# Fitting a small binder to an acidic, tyrosine-rich surface

The surface considered here poses a mixed chemical problem. It carries many carboxylates, which call for positive charge, but also a lysine, which repels it. Between the charges lie tyrosines and small hydrophobic patches that reward close contact, and stretches of exposed backbone that can hydrogen-bond. A binder has to satisfy all of these at once.

The target is a carboxypeptidase regulatory-like domain-containing protein from Betaproteobacteria, and the sequence shown may be one domain of it. The binder is a 63-residue miniprotein. All structures and outcomes below are computed by a predictive model; none has been tested at the bench.

Target sequence: MMKFPHRALPILIMILAFSPGLHAEEEPDSYEQEACTAEESRLPEEVYSSEGAEVVFVSGGIGYCESQAMQNASKEYPLELVFVQKTISHESYLAEIPVKITDAKGNLVLDTVTKGPYLLAKIPAGRYTVTANLYDEVKTHHLTIAKKHQRLVFVWVADY

Starting binder sequence: NPRPIRIQNRDYYLDVFRNRDPDSPYPFRGELTRIGSDPSDAEDLYFTKEQLRAFIAALQRRR

Predicted starting complex, target first:
């Protein structure tokens, strides 16, 4: 007997797909084929950082529609952070990542937990250090915010 | 051909989809599959956004 009769499904969208009674797979029955509604495409609410004056951010991207909304909005923010895990076979998105940003003087200007694989920030021009912590696997990036949009991708590598 | 969002740890992967049932209080459906198992044996789970975030945190904690 062959395994994986409907693996065409969800993972095929990352490897799989599925359908309503139409598990012929490969024909993914419209995973995200319907247009996203305005509500589904709304960015999460912007948050004022309690740490740094003039720092405003939004984090999200859980689900296809919100992910598209975050990506479409990214160029309107000086800073875009993306959080991913690279496994043996795929890259997958991460969420719930503690993030801290400190300025060049060492002052904390952002301290939050991500609410999806994206964090977009309006942050004054300057030099910063960003740390992201996946259960004691800490990654650090240094960056300069000026006129150009900065996109930082934090990648954790897994052996599975 | 958009793909589902996938979150994975050593034991499981979760594929996240929009729940299309307009009467459901759960906007998200997840398919949870044990690594190495036939995807046809995946469990369907349903989440509010807050529940999904908590579940993702739990998967990520079990690295």
């Amino acid at each position: 007997m062959m395994k994986f009769p409907h693996r065409a499904l969800p993972i095929l969208i990352m490897i799989l797909a599925f359908s309503p009674g139409l598990h012929a797979e490969e024909e993914p029955d419209s995973y995200e084929q319907e247009a996203c509604t305005a509500e589904e495409s709304r960015l999460p609410e912007e948050v004022y950082s309690s740490e740094g004056a003039e720092v405003v951010f939004v984090s999200g991207g859980i689900g296809y529609c919100e992910s598209q909304a975050m990506q479409n909005a990214s160029k309107e923010y000086p800073l875009e952070l993306v959080f991913v895990q690279k496994t043996i076979s795929h890259e997958s998105y991460l969420a719930e990542i503690p993030v801290k940003i400190t300025d060049a003087k060492g002052n904390l200007v952002l301290d939050t937990v991500t609410k999806g694989p994206y964090l977009l920030a309006k942050i004054p021009a300057g030099r910063y250090t960003v740390t992201a912590n996946l259960y004691d696997e800490v990654k650090t990036h240094h960056l300069t915010i000026a006129k150009k949009h900065q996109r930082l991708v934090f990648v954790w590598v897994a052996d599975y | 051909n958009p793909r589902p969002i996938r979150i994975q740890n050593r034991d499981y992967y979760l594929d996240v989809f929009r729940n299309r049932d307009p009467d459901s209080p759960y906007p998200f459906r997840g398919e949870l599959t044990r690594i190495g198992s036939d995807p046809s044996d995946a469990e369907d789970l349903y989440f509010t956004k807050e529940q999904l975030r908590a579940f993702i945190a739990a998967l990520q904690r079990r690295r």

The starting binder lays its N-terminal segment and first strand along the target's Y64, Y93 and Q85. Its helix, from K49 to R61, faces the target's E66, E96 and Y135. Each mutant is compared with the template, the best design so far, which at first is this starting binder.

## 1. I5→N / Y46→W

The I5→N / Y46→W variant is predicted to bind more strongly than the template. In the template, the binder's I5, in the N-terminal loop, rests against the target's G63 and Y93. N5 makes only light contact with these two and with the target's Y64. Position 46, on the binder's fourth strand, has no lasting contact with the target before or after. The binder also resettles, and its P2 moves from the target's Y64 to Y93. A polar side chain may suit the tyrosine-lined edge, but the pair is not separated. Both edits are carried into the template.

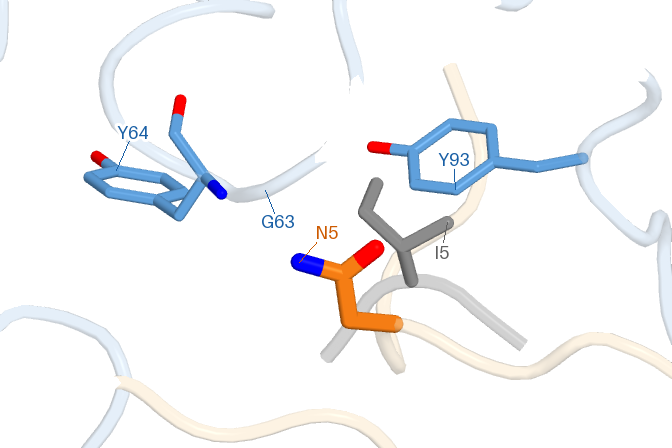
Close-up of I5→N with the target's G63, Y64 and Y93; the old side chain is gray, the new one orange and the target's residues blue. The close-ups each come from a single predicted structure, whose polar contacts are dashed; some don't hold up in repeat predictions, and the text doesn't count them.

## 2. N1→Q / N9→E

Tagged N1→Q / N9→E, the binder is now predicted to bind the target far less readily. In the template, the binder's N1 lightly meets the target's Q71 and E91, and its N9 grazes the target's Y160. The mutant yields no reliable placement on the target, so there are no new contacts to compare. Such slight contacts do not explain so large a loss, and neither edit can be singled out. The template is unchanged.

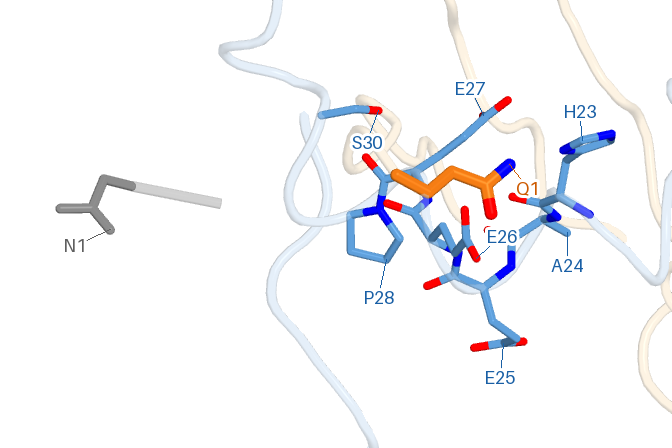
Close-up of N1→Q, laid onto the earlier design's pose, with the target's H23, A24, E25, E26, E27, P28 and S30.

## 3. R10→N / A57→V

The predicted outcome of R10→N / A57→V is a large loss of binding to the target. In the template, the binder's R10 forms a salt bridge with the target's D159 and lies against Y160, while the binder's A57, on the helix, sits against the target's E96. The mutant has no trustworthy docked position. Asparagine has no charge to offer D159, which may contribute, but the pair leaves the cause open. The template stands.

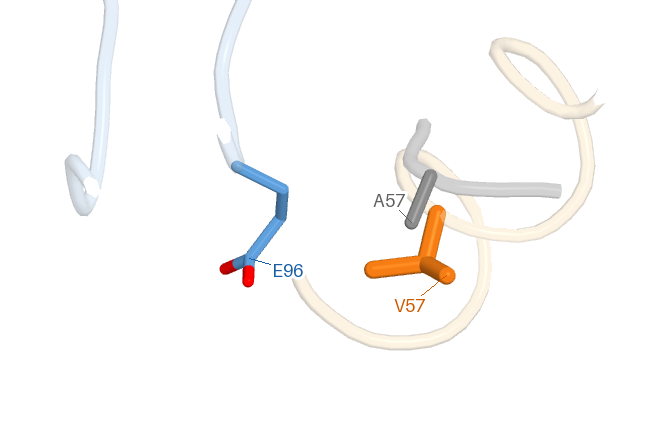
Close-up of A57→V with the target's E96.

## 4. F28→S

Following F28→S, the complex with the target is predicted to be less stable. The binder's F28, on the third strand, only brushes the target's I62 and G63, and S28 makes no lasting contact at all. The binder shifts, and its R53 leaves the target's I62 for E96. Serine is small and polar, so it probably gives up hydrophobic contact near I62, though that contact is slight to begin with. The template keeps F28.

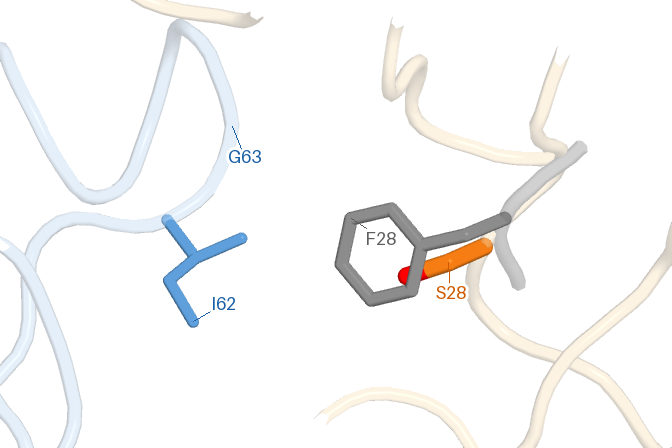
Close-up of F28→S with the target's I62 and G63.

## 5. Q8→R / Q60→R

The interaction made by the Q8→R / Q60→R variant is predicted to lose a great deal of strength against the template. The binder's Q8 hydrogen-bonds through its own backbone to the target's Q85, and through its side chain to the backbone of Y160. The binder's Q60, on the helix, lies against the target's L94 and hydrogen-bonds to the backbone of A95. With two arginines, the model finds no dependable placement. The longer, charged side chains may not fit where neutral glutamines do, but which one matters is unknown. The template is retained.

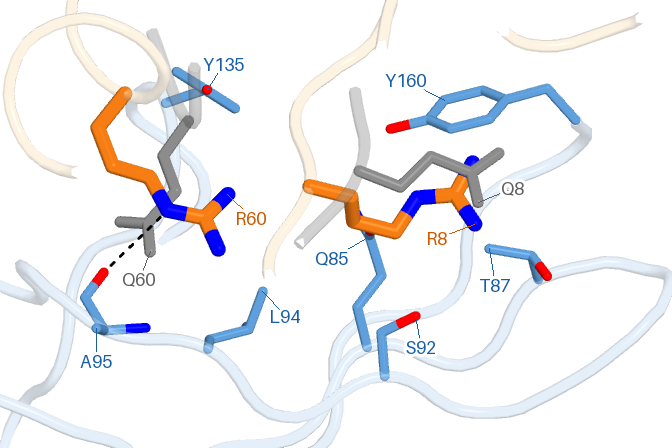
Close-up of Q8→R and Q60→R with the target's Q85, T87, S92, L94, A95, Y135 and Y160.

## 6. R20→Q / R61→L

The R20→Q / R61→L variant is predicted to bind less strongly than the template. The binder's R20, in a loop, forms salt bridges with the target's E34 and E40; Q20 has no lasting contact. The binder's R61, near the end of the helix, lies along the target's Y135, which L61 only skims. The binder also moves, bringing its P2 onto the target's E91 and S92. Neutral glutamine cannot form R20's salt bridges, a likely part of the loss, although the edits are not tested apart. The template does not change.

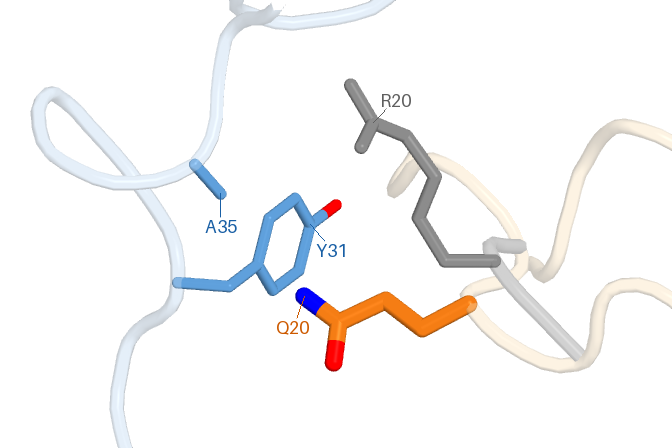
Close-up of R20→Q, with the old binder laid onto the new pose, and the target's Y31 and A35.

## 7. R3→T

Tagged R3→T, the binder is now predicted to bind the target as before. The binder's R3, in the N-terminal loop, lies against the target's Y31. T3 gives that up, and its backbone instead pairs with the backbone of the target's E91. On the helix, the binder's R53 gains contact with the target's E96 while I56 loses I62. These gains and losses may simply offset one another. With no gain, R3 stays in the template.

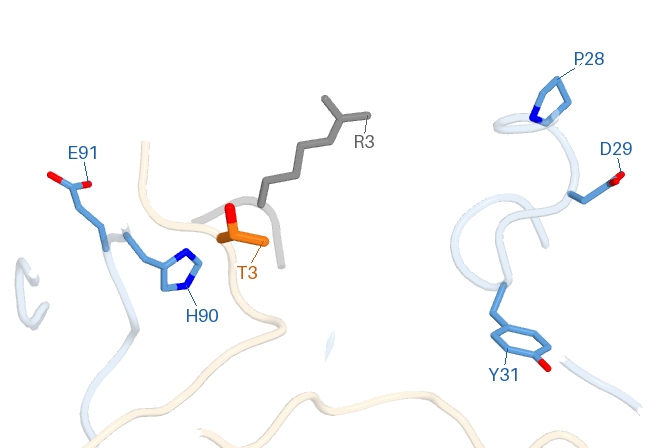
Close-up of R3→T with the target's P28, D29, Y31, H90 and E91.

## 8. K49→R

The predicted outcome of K49→R is a large gain in binding to the target. The binder's residue 49, at the start of the helix, forms a salt bridge with the target's E66 both before and after. The rest of the binder resettles: P2 now meets the target's E91 and S92, and the backbone of P4 bonds with that of G63. Some contacts go, including the binder's R6 with the target's H90. Arginine keeps the needed charge and can form more hydrogen bonds than lysine, but this only partly accounts for so large a change. R49 enters the template.

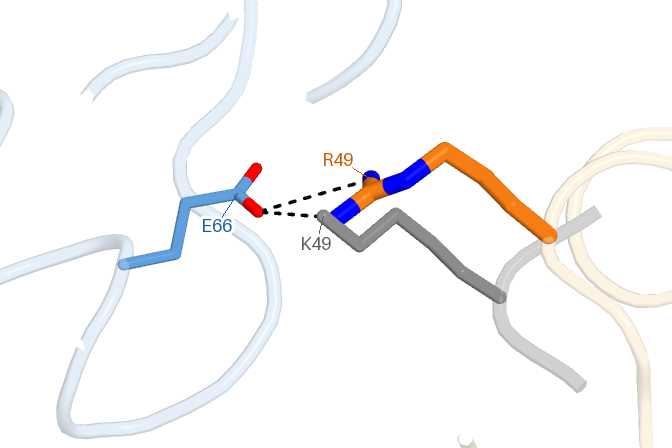
Close-up of K49→R with the target's E66.

## 9. R18→I / F28→Y

Following R18→I / F28→Y, the complex with the target is predicted to be more stable. The binder's R18, on the second strand, lies against the target's E40; I18 keeps that contact and adds C65. The binder's F28 has no lasting contact in this template, while Y28 lightly meets the target's E66. Nearby, the side chain of the binder's R49 gains a hydrogen bond to the backbone of K115. Isoleucine's hydrophobic surface plausibly suits C65, but the two edits share the result. Both join the template.

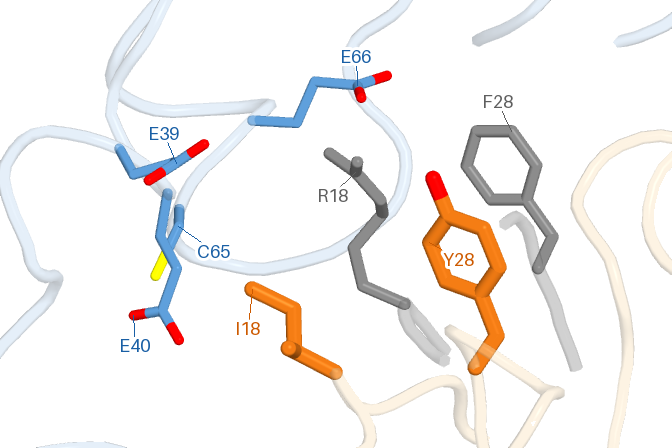
Close-up of R18→I and F28→Y with the target's E39, E40, C65 and E66.

## 10. N9→Q / A54→K

The interaction made by the N9→Q / A54→K variant is predicted to lose a great deal of strength against the template. At the edited sites little changes: residue 9 of the binder still grazes the target's Y160, and residue 54, on the helix, has no lasting contact either way. The difference lies nearby, where the binder's I7 loses the target's Y93 and L94 as the pose moves. That lost hydrophobic contact may contribute, but the contacts do not show which edit causes it. The template remains as it is.

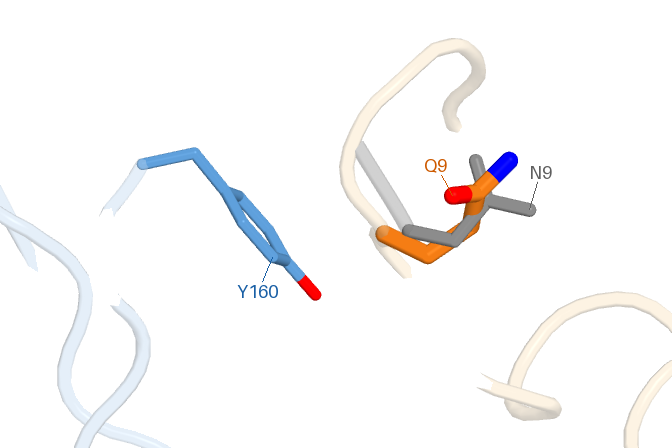
Close-up of N9→Q with the target's Y160.

## 11. P2→W

The P2→W variant is predicted to bind far less strongly than the template. The binder's P2 sits against the target's E91, S92 and Y93. W2 keeps E91 and Y93, adds V84 and loses S92. Its neighbors pay for this: the binder's P4 loses its backbone bond with the target's G63 and its contact with Y64, and N5 loses its hydrogen bond to Y64. The bulk of tryptophan probably displaces this segment. P2 is kept.

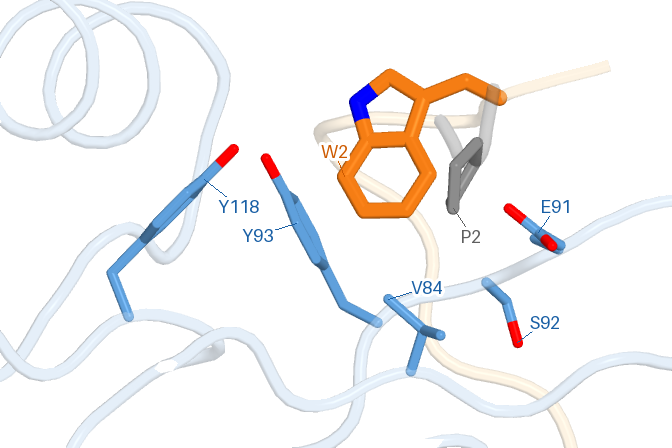
Close-up of P2→W with the target's V84, E91, S92, Y93 and Y118.

## 12. L32→M / R53→A

Tagged L32→M / R53→A, the binder is now predicted to bind the target as before. The binder's L32, on the third strand, has no lasting contact, and neither does M32. The binder's R53, on the helix, forms a salt bridge with the target's E96 but also sits close to the positively charged K115. A53 only skims E96. Losing the attraction and the repulsion together may roughly cancel out. The template keeps both original residues.

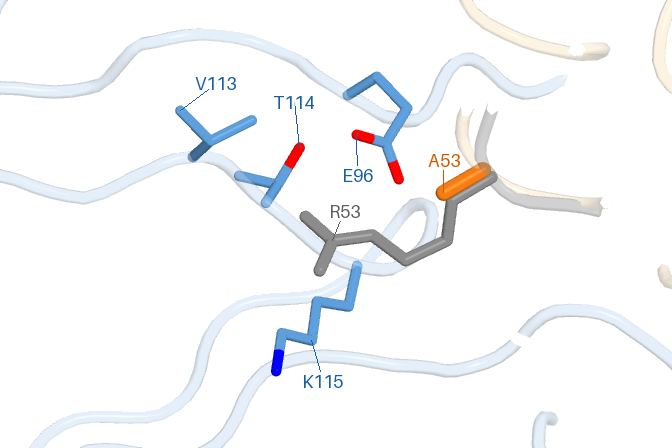
Close-up of R53→A with the target's E96, V113, T114 and K115.

## 13. E43→R / A57→R

The predicted outcome of E43→R / A57→R is no real change in binding to the target. Residue 43 of the binder, on the fourth strand, has no lasting contact in either form. The binder's A57 rests against the target's E96; R57 adds a salt bridge to it, and its backbone hydrogen-bonds to Y135. The binder's R53 already pairs with E96, so a second positive charge may add little. Neither edit is adopted.

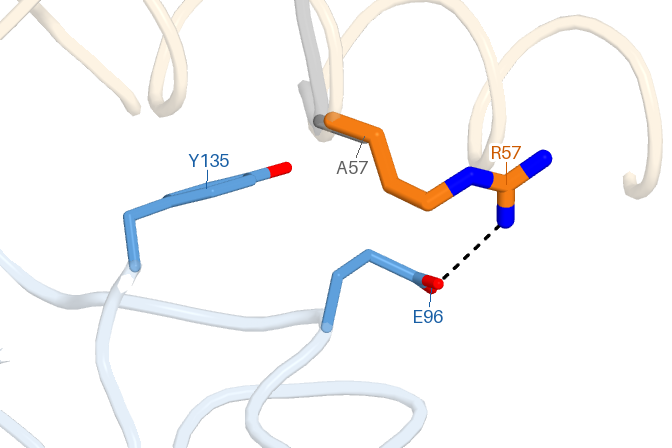
Close-up of A57→R with the target's E96 and Y135.

## 14. I7→M / E43→Y

Following I7→M / E43→Y, the complex with the target is predicted to be equally stable. The binder's I7, on the first strand, meets the target's Y93 and L94; M7 keeps both and adds A95. Y43 gains a contact with the target's F4, where E43 has none. Methionine is hydrophobic like isoleucine, which probably explains why the site tolerates it. The new contact at F4 brings no predicted benefit. The template is not altered.

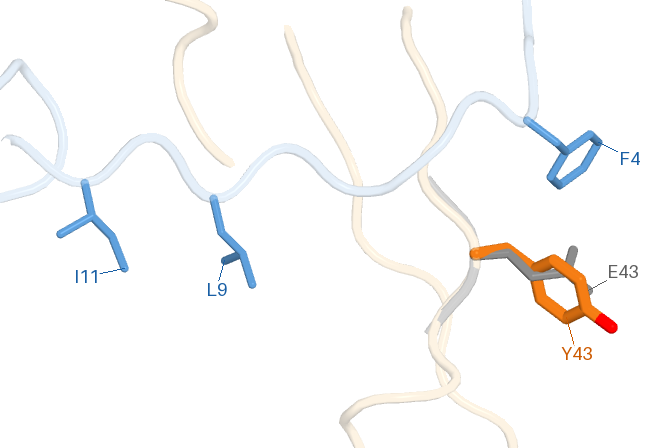
Close-up of E43→Y with the target's F4, L9 and I11.

## 15. R10→K

The interaction made by the R10→K variant is predicted to keep the strength of the template. The binder's R10 forms a salt bridge with the target's D159 and lies against Y160. K10 keeps only the contact with Y160, and the pose moves a little. Lysine still carries a positive charge near D159, which may be enough here. R10 remains in the template.

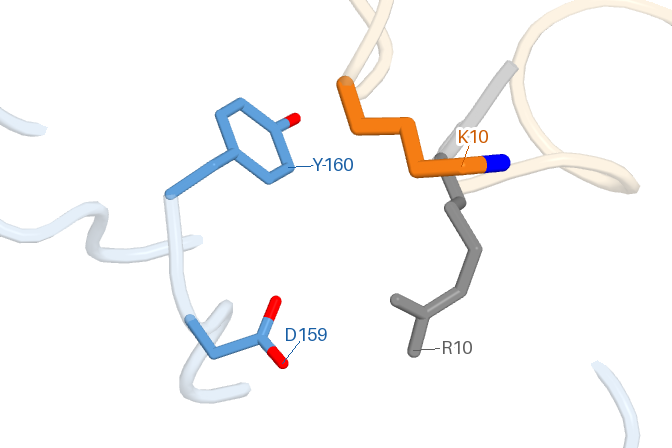
Close-up of R10→K with the target's D159 and Y160.

## 16. R29→H / R61→Q

The R29→H / R61→Q variant is predicted to bind as strongly as the template. The binder's residue 29, on the third strand, has no lasting contact before or after. On the helix, Q61 still lies against the target's Y135 but loses the backbone hydrogen bond that R61 makes to it. The binder's I7 also loses Y93. The kept contact with Y135 may be what matters at position 61. The template stays the same.

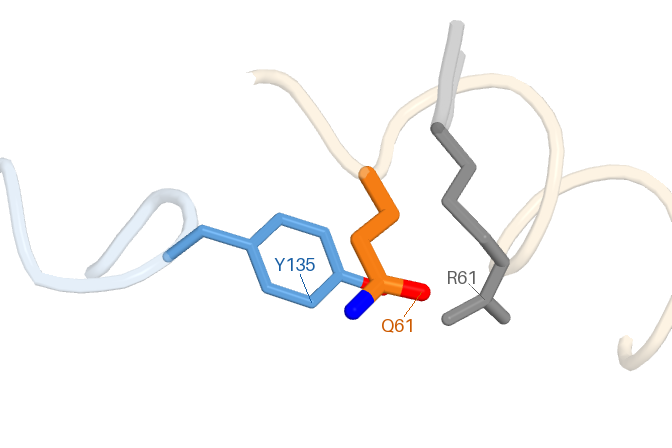
Close-up of R61→Q with the target's Y135.

## The resulting design

The best design overall is the ninth mutant. It differs from the starting binder by I5→N, R18→I, F28→Y, Y46→W and K49→R, and is predicted to bind the target far better than that starting point.

Final binder sequence: NPRPNRIQNRDYYLDVFINRDPDSPYPYRGELTRIGSDPSDAEDLWFTREQLRAFIAALQRRR

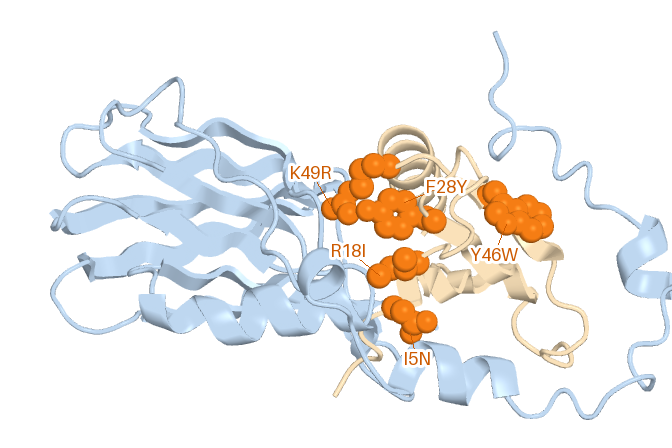
The whole final complex, with the target pale blue, the binder pale orange, and the side chains that differ from the starting design shown as orange spheres.

## What this target wants from a binder

The predictions favor a compact N-terminal segment. The binder's P2 and P4 fit against the target's E91 to Y93 and G63 to Y64, and a bulky tryptophan at position 2 is best avoided. Asparagine at position 5 is favored, though it is tested only alongside Y46→W. Position 7 calls for a hydrophobic side chain facing the target's Y93 and L94, and isoleucine and methionine are predicted to serve about equally.

The target's carboxylates call for positive charge in chosen places. Arginine at position 49, facing E66, has the clearest support, since it is tested alone. Arginine at position 20, near E40, also looks useful, though its replacement is tested only in a pair. Position 10 accepts arginine or lysine near D159. More charge is not always better: arginine at position 57 adds a salt bridge to E96 without a predicted gain, and position 53 seems to tolerate alanine.

Isoleucine at position 18, beside C65, and tyrosine at position 28 are favored as a pair. Serine at position 28 is disfavored. Glutamines at positions 8 and 60 are best left alone, since replacing both with arginine is predicted to be very costly. The same caution applies to N9, where both edits tried, each with a partner, come with large predicted losses.